Biochemist: The target is a bacterial serine acetyltransferase, an enzyme of cysteine biosynthesis. Its sequence is: MMLLDIERWSKQYYYSSNIYFQLVYLLKFCPSFRNIFYFRCSNIPNIIQNIFCRPDPNFYIADYIPNTFNCIEGGGIFVVHSFGTRIRAKYIGYGCIFRQLTTIGVKSTDRPLEVPTILNNVDFGANVCCFGNITIGNNVVIGAGSVVTKDVPDNAIVAGNPARIIGYRNI

The starting binder is a nanobody, numbered sequentially along the chain: QVQLQESGGGLVQPGGSLRLSCAASGTTVSTNPMGWYRQAPGKERELVASIFRDGYLKYAESVEGRFTISRDNVKNTLYLQMNSLKPEDTAMYYCRDMTKNSWGQGTQVTVSS

Folding the sequences together gives this model.
């Protein structure tokens, strides 16, 4: 998973073909990458994080089951801009892209495990709201400003509030 | 390569029950998100039920309380218990590793008086 993150972020922020130098570069210069790195490496003490490289305070990836474990399993997550983005999902597949002001989480605080499932290669626009026990299929594109509260089939392009299918990507 | 073989479909009267089975190879039902989909004539395939690595279950609103997804990790087999069947449940049913773009032949379920 982390190698896929490094690979994906290297498309945007390349420094070195040496994996360790590239990792150090991303940790030093990409605060949003730090959030993903620390989220995957939950055994890193907060003191070490605060001394070397603090995560972006305006970007949050939450545990699927609070205080127990996360469910980001696919790797290769990229965040174009992270400001104001909060993510709580049951599953996030590989190659997903997130942007600023995006909220993924519960629809109701009374149902804290009813969060979205996000499959592979989903591209989230800026300012997207994605709520509830829904499934976002593979290769979906979600237009900026959309509110997604229903399942989205594979390869769909959705937009609007409420979001509706406006097209499909080619296979 | 992923191979999925659905079975257990058939003709049943309204209110009846069926149990679908899916023998999987090339994927592991205990680690990947697995689901049952259905496709009625003239409609798109829709997700009916899913099961995740941690055992979390999700159901479509139309089948909630009537269908139960389960798995046998030793046999690498996915199941769908369908109770209180309605004519609207008539469709071709498919199991799937939800992360893969491959489908089996499916098993037909027909609910008719």
């Amino acid at each position: 998973m982390m190698l896929l993150d490094i690979e994906r972020w290297s498309k945007q922020y390349y420094y070195s073909s040496n994996i360790y130098f590239q990792l150090v570069y991303l940790l030093k210069f990409c605060p949003s990458f730090r959030n993903i790195f620390y989220f995957r490496c939950s055994n890193i003490p907060n003191i070490i994080q605060n001394i070397f490289c603090r995560p972006d305070p305006n970007f949050y990836i939450a545990d699927y089951i609070p205080n127990t474990f996360n469910c980001i399993e696919g790797g290769g997550i990229f965040v174009v801009h992270s400001f104001g983005t909060r993510i709580r999902a049951k599953y996030i597949g590989y190659g997903c892209i997130f942007r600023q002001l995006t909220t993924i989480g519960v629809k109701s605080t009374d149902r804290p495990l009813e969060v979205p499932t996000i499959l592979n290669n989903v591209d989230f626009g800026a300012n997207v709201c994605c709520f509830g026990n829904i499934t976002i299929g593979n290769n979906v594109v979600i237009g900026a400003g959309s509110v997604v509260t229903k399942d989205v089939p594979d390869n769909a392009i959705v937009a609007g509030n409420p979001a509706r299918i406006i097209g499909y990507r080619n296979i | 390569q992923v191979q999925l073989q659905e079975s257990g479909g058939g003709l049943v009267q309204p209110g009846g029950s069926l149990r679908l089975s899916c023998a999987a190879s090339g994927t592991t039902v205990s680690t990947n998100p697995m689901g049952w989909y259905r496709q009625a004539p003239g409609k798109e395939r829709e997700l009916v039920a899913s099961i995740f690595r941690d055992g979390y279950l999700k159901y479509a609103e139309s089948v909630e309380g009537r269908f139960t997804i389960s798995r046998d990790n030793v046999k690498n087999t996915l199941y769908l218990q369908m109770n209180s069947l309605k004519p609207e449940d008539t469709a071709m049913y498919y199991c799937r590793d939800m992360t893969k773009n491959s489908w089996g032949q499916g098993t037909q379920v027909t609910v008719s008086s």

What is the site like?

Structural biologist: It is mostly loops, mixing aromatic, aliphatic, polar and charged side chains. Every structure and binding outcome here is a prediction from a modeled interface, not a measurement. The starting nanobody has no reliable docking position.

Biochemist: With proline 33 to tryptophan in CDR1 and tyrosine 56 to glutamate in CDR2, is binding tightened or loosened?

Structural biologist: Loosened, by the look of the prediction. Neither design docks convincingly, so contacts cannot explain the decline. We keep the starting sequence.

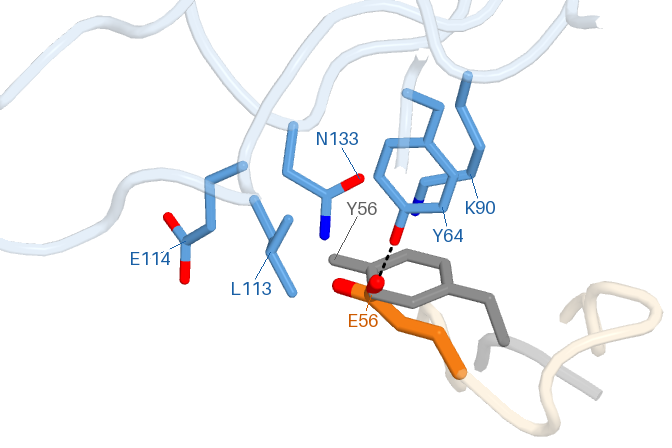
Tyrosine 56 to glutamate near target Tyr64, Lys90 and Asn133, with the old side chain gray, the new one orange and target residues blue. In every panel, a dashed line is a polar contact in that particular model; some don't hold up in repeat predictions, and the text doesn't count them.

Biochemist: Consider phenylalanine 52 to leucine, in CDR2. Does it raise, lower or preserve binding?

Structural biologist: It raises predicted binding greatly. A credible pose appears, with Leu52 against target Lys90. A compact, branched side chain may fit along lysine's hydrocarbon stem better than a rigid ring. This becomes the best design so far.

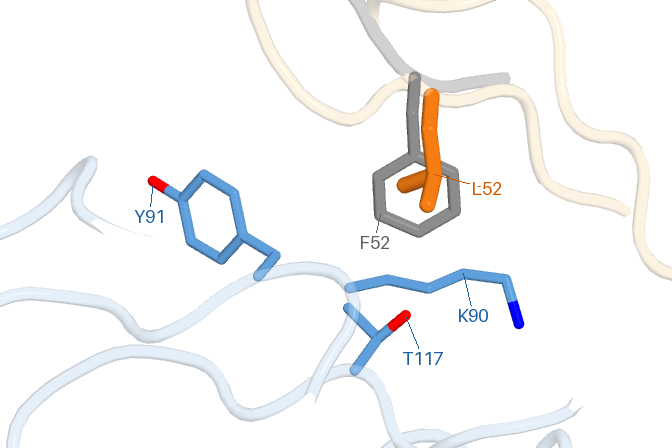
Phenylalanine 52 to leucine beside target Lys90, Tyr91 and Thr117.

Biochemist: Does leucine 52 to proline reduce affinity?

Structural biologist: Yes, predicted affinity falls steeply. The pose that set Leu52 against target Lys90 becomes unreliable. Proline has less reach and constrains the backbone, and either could matter. Leucine stays.

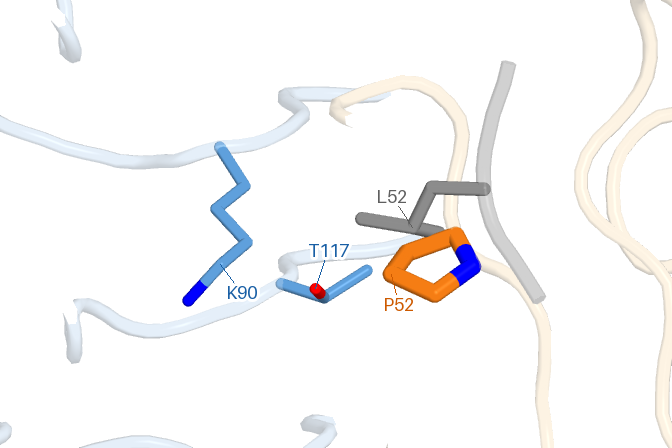
Leucine 52 to proline, overlaid on the earlier pose near target Lys90 and Thr117.

Biochemist: Can threonine 99 to tryptophan, in CDR3, be regarded as beneficial?

Structural biologist: No, it is predicted to be highly detrimental. Thr99 touches target Tyr91, and its backbone hydrogen-bonds to target Asn120. Tryptophan leaves no dependable pose, perhaps because its bulk keeps that backbone from approaching. We drop it.

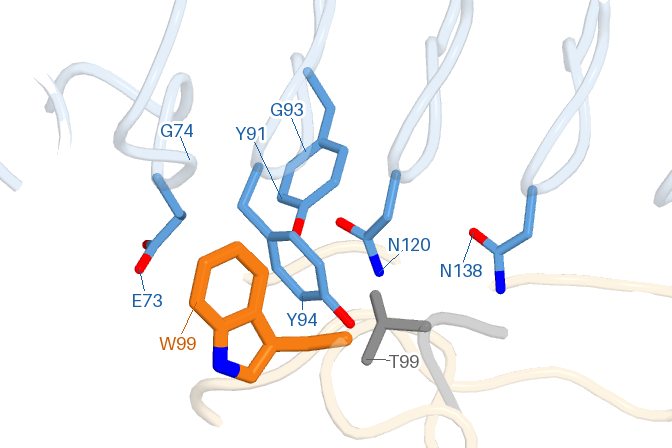
Threonine 99 to tryptophan near target Tyr91, Tyr94 and Asn120.

Biochemist: Should I expect threonine 99 to glutamate to boost binding?

Structural biologist: No, expect a large decline. Again the model cannot place the binder reliably. Negative charge may be unwelcome where threonine met target Tyr91 and Asn120. Threonine remains.

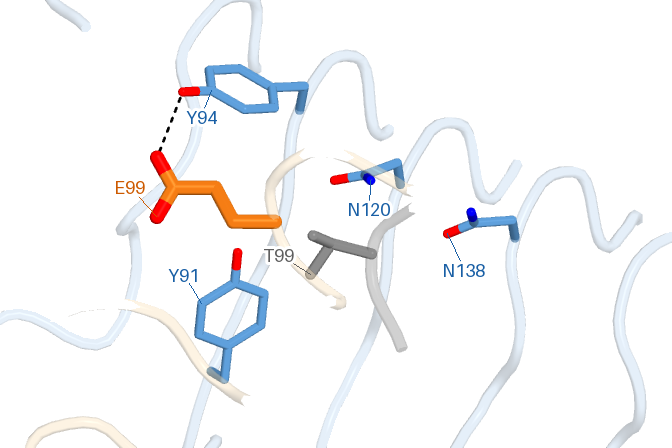
Threonine 99 to glutamate near target Tyr91, Tyr94 and Asn120.

Biochemist: How do tyrosine 56 to isoleucine and threonine 99 to lysine together affect recognition?

Structural biologist: Predicted recognition improves. Tyr56 lay against target Lys90 and Asn133; isoleucine keeps Lys90 and trades Asn133 for Tyr64, a plausible hydrophobic partner. Lys99 loses target Tyr91 but retains the backbone bond to Asn120. Target Asn138 now hydrogen-bonds to binder Asn101 instead of the backbone of binder Met98. Neither edit can take sole credit, and both enter the best design so far.

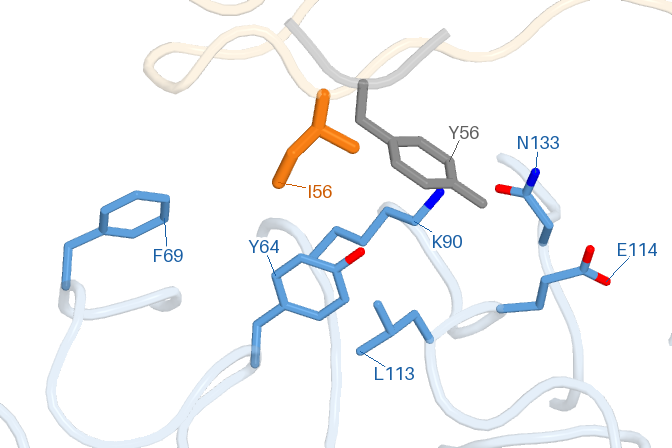
Tyrosine 56 to isoleucine near target Tyr64, Lys90 and Asn133.

Biochemist: With leucine 52 to tyrosine, is binding tightened or loosened?

Structural biologist: Greatly loosened, in the prediction. Tyrosine gives up target Lys90 to rest against Tyr91 and Thr117, hydrogen-bonding to the latter, while binder Arg53 gains contact with target Phe69. These additions do not compensate. Given the earlier phenylalanine, I suspect rings fit poorly here. We keep leucine.

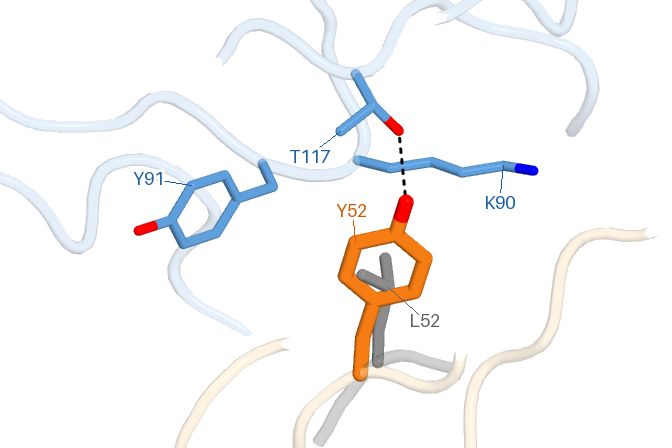
Leucine 52 to tyrosine beside target Lys90, Tyr91 and Thr117.

Biochemist: Consider proline 33 to lysine with leucine 52 to arginine. Do they raise, lower or preserve binding?

Structural biologist: They lower predicted binding sharply. Pro33 rested on target Tyr91 and Leu52 on target Lys90; now there is no trustworthy pose. Two positive charges near Lys90 could be repelled, though I cannot separate their effects. Neither is kept.

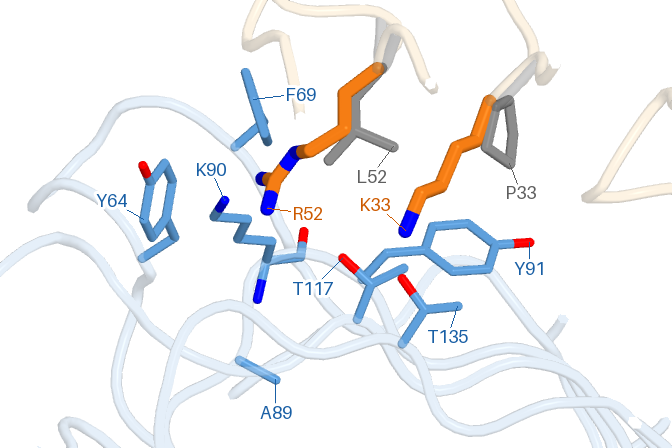
Leucine 52 to arginine and proline 33 to lysine, overlaid on the earlier pose near target Lys90 and Tyr91.

Biochemist: Does arginine 96 to isoleucine, in CDR3, reduce affinity?

Structural biologist: Yes, computed affinity drops a long way. Arg96 forms a salt bridge with target Asp154, which isoleucine cannot do, and the docking becomes uncertain. That charge pair probably anchors the loop, so arginine stays.

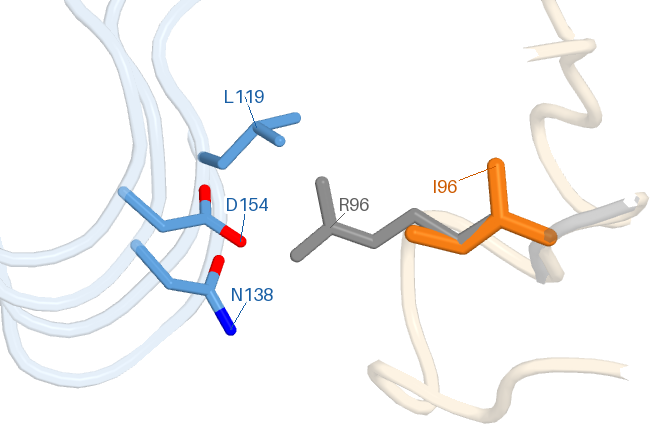
Arginine 96 to isoleucine, overlaid on the earlier pose near target Leu119, Asn138 and Asp154.

Biochemist: Can leucine 57 to tryptophan in CDR2, with lysine 99 to serine, be regarded as beneficial?

Structural biologist: No, the pair is predicted to be very detrimental. Leu57 only grazed target Lys90, and the Lys99 backbone bonded to target Asn120. The variant has no convincing pose. Serine could in principle keep that bond, and the contacts do not reveal which edit is responsible. Both are discarded.

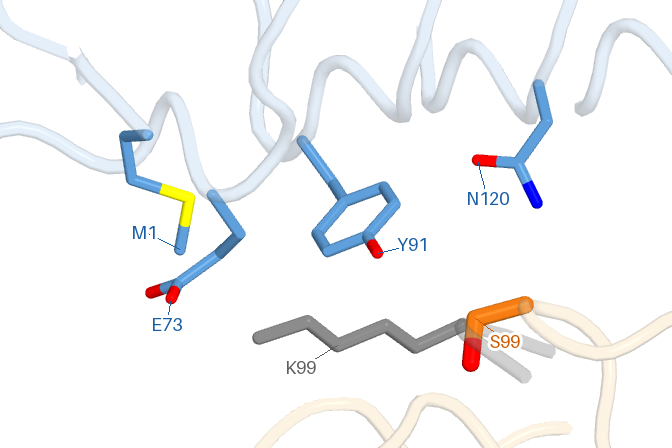
Lysine 99 to serine near target Glu73, Tyr91 and Asn120.

Biochemist: Should I expect isoleucine 56 to proline and lysine 58 to tyrosine, both in CDR2, to boost binding?

Structural biologist: No, expect a steep decline. Ile56 lay against target Tyr64 and Lys90. Lys58 touched target Asn133 and Ile134, hydrogen-bonded to Thr135 and formed a salt bridge with Asp151. Tyrosine lacks that charge and proline may distort the loop; either could explain why no reliable pose remains. We keep neither.

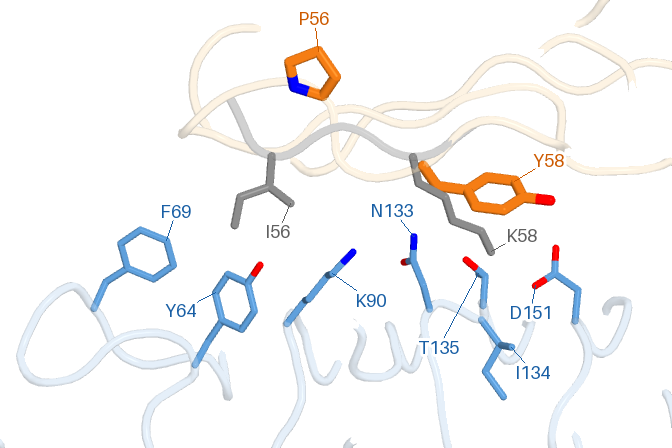
Isoleucine 56 to proline and lysine 58 to tyrosine, overlaid on the earlier pose near target Tyr64, Thr135 and Asp151.

Biochemist: Help me understand the effect of arginine 53 to lysine, in CDR2, on recognition.

Structural biologist: Predicted recognition looks essentially the same. Lysine preserves arginine's salt bridge with target Glu73 and also nestles against that residue. Either positive side chain seems to serve. With no clear gain, arginine stays.

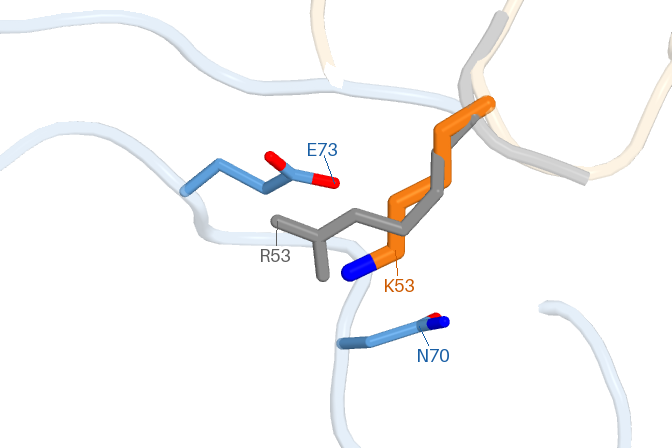
Arginine 53 to lysine beside target Asn70 and Glu73.

Biochemist: With lysine 99 to leucine, is binding tightened or loosened?

Structural biologist: Much loosened, according to the model, which no longer settles on a pose. Lysine's contact was a backbone bond to target Asn120, so the contacts alone do not explain this. The side chain may influence how the loop sits. Lysine is retained.

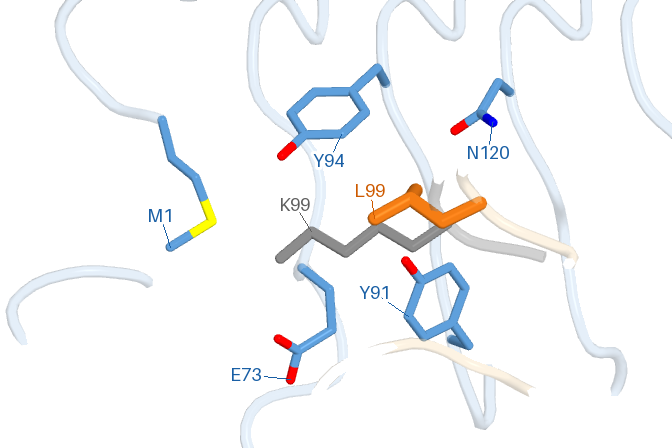
Lysine 99 to leucine near target Glu73, Tyr94 and Asn120.

Biochemist: Consider threonine 31 to arginine in CDR1, with arginine 96 to histidine. Do they raise, lower or preserve binding?

Structural biologist: They lower predicted binding greatly, leaving no credible pose. Thr31 merely brushed target Glu73, whereas Arg96 paired with target Asp154. Histidine is shorter and mostly neutral, so a lost salt bridge would echo the isoleucine step, though Arg31 may contribute. Both are dropped.

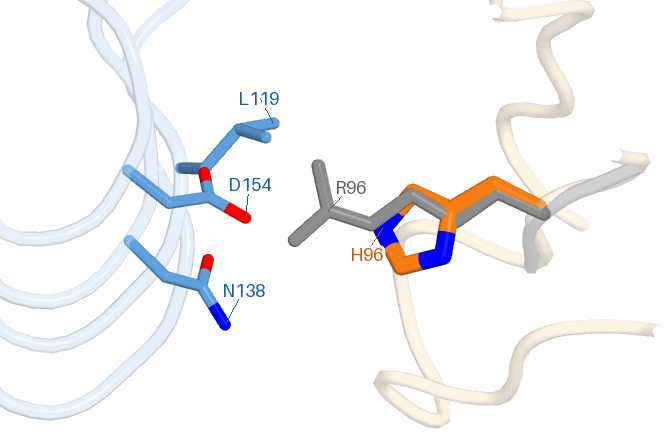
Arginine 96 to histidine, overlaid on the earlier pose near target Leu119, Asn138 and Asp154.

Biochemist: Does lysine 58 to alanine reduce affinity?

Structural biologist: Yes, predicted affinity falls sharply, and the pose becomes unreliable. A methyl group cannot replace lysine's packing against target Asn133 and Ile134, its hydrogen bond to Thr135 or its salt bridge with Asp151. This single edit suggests Lys58 is an anchor, and we keep the lysine.

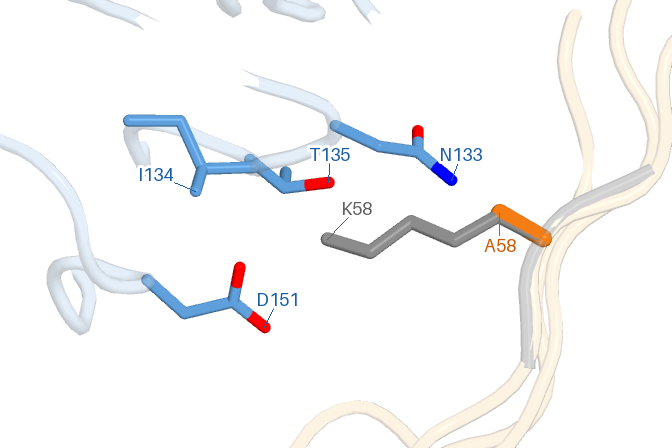
Lysine 58 to alanine, overlaid on the earlier pose near target Asn133, Ile134, Thr135 and Asp151.

Biochemist: Can proline 33 to leucine be regarded as beneficial?

Structural biologist: Yes, it is predicted to be beneficial. Like proline, leucine lies against target Tyr91. Binder Leu52 now reaches that ring too, while binder Ile56 loses target Lys90. The two leucines plausibly form a better hydrophobic patch around the tyrosine. This edit is carried forward.

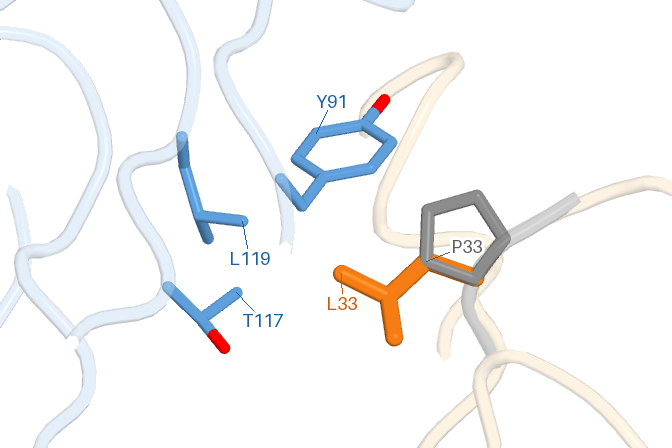
Proline 33 to leucine beside target Tyr91, Thr117 and Leu119.

Biochemist: Which design is best overall?

Structural biologist: That one, combining Leu33, Leu52, Ile56 and Lys99. It is predicted to bind far better than the start, although its modeled interface is only moderately confident. Its sequence is: QVQLQESGGGLVQPGGSLRLSCAASGTTVSTNLMGWYRQAPGKERELVASILRDGILKYAESVEGRFTISRDNVKNTLYLQMNSLKPEDTAMYYCRDMKKNSWGQGTQVTVSS

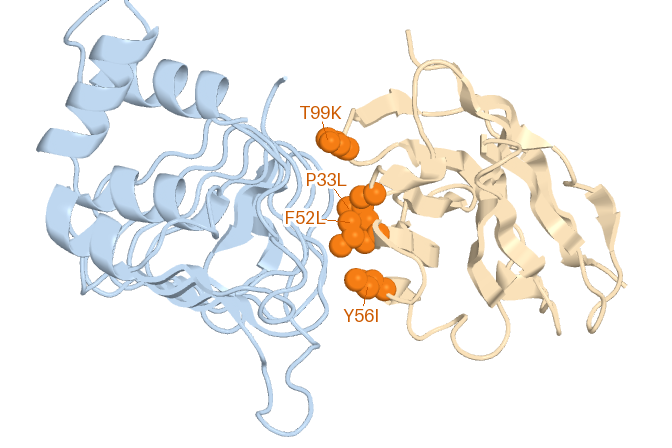
The whole final complex, with the target pale blue, the binder pale orange and side chains that differ from the start as orange spheres.

Biochemist: So what does this target want from a binder?

Structural biologist: The predictions favor aliphatic packing supported by positive anchors. Binder Leu33 and Leu52 share target Tyr91, with Leu52 also meeting Phe69 and Lys90, while binder Ile56 rests on target Tyr64. The anchors are binder Lys58, reaching target Thr135 and Asp151, and binder Arg96, paired with target Asp154. Binder position 53 accepts arginine or lysine, though in the final model its arginine lies against target Phe69 rather than pairing with Glu73.

In CDR3, binder Met98 meets target Leu119, and binder Asn101 hydrogen-bonds to target Asn138. Position 99 accommodates threonine or lysine with its backbone bonded to target Asn120, and the final lysine also touches target Tyr94. From the framework, Glu44 hydrogen-bonds to target Tyr168 and Leu47 touches target Thr135, though no step tests either.

The predictions argue against aromatic rings or proline at binder position 52, against tryptophan, glutamate or leucine at 99, and against giving up the long, positively charged side chains at 58 and 96.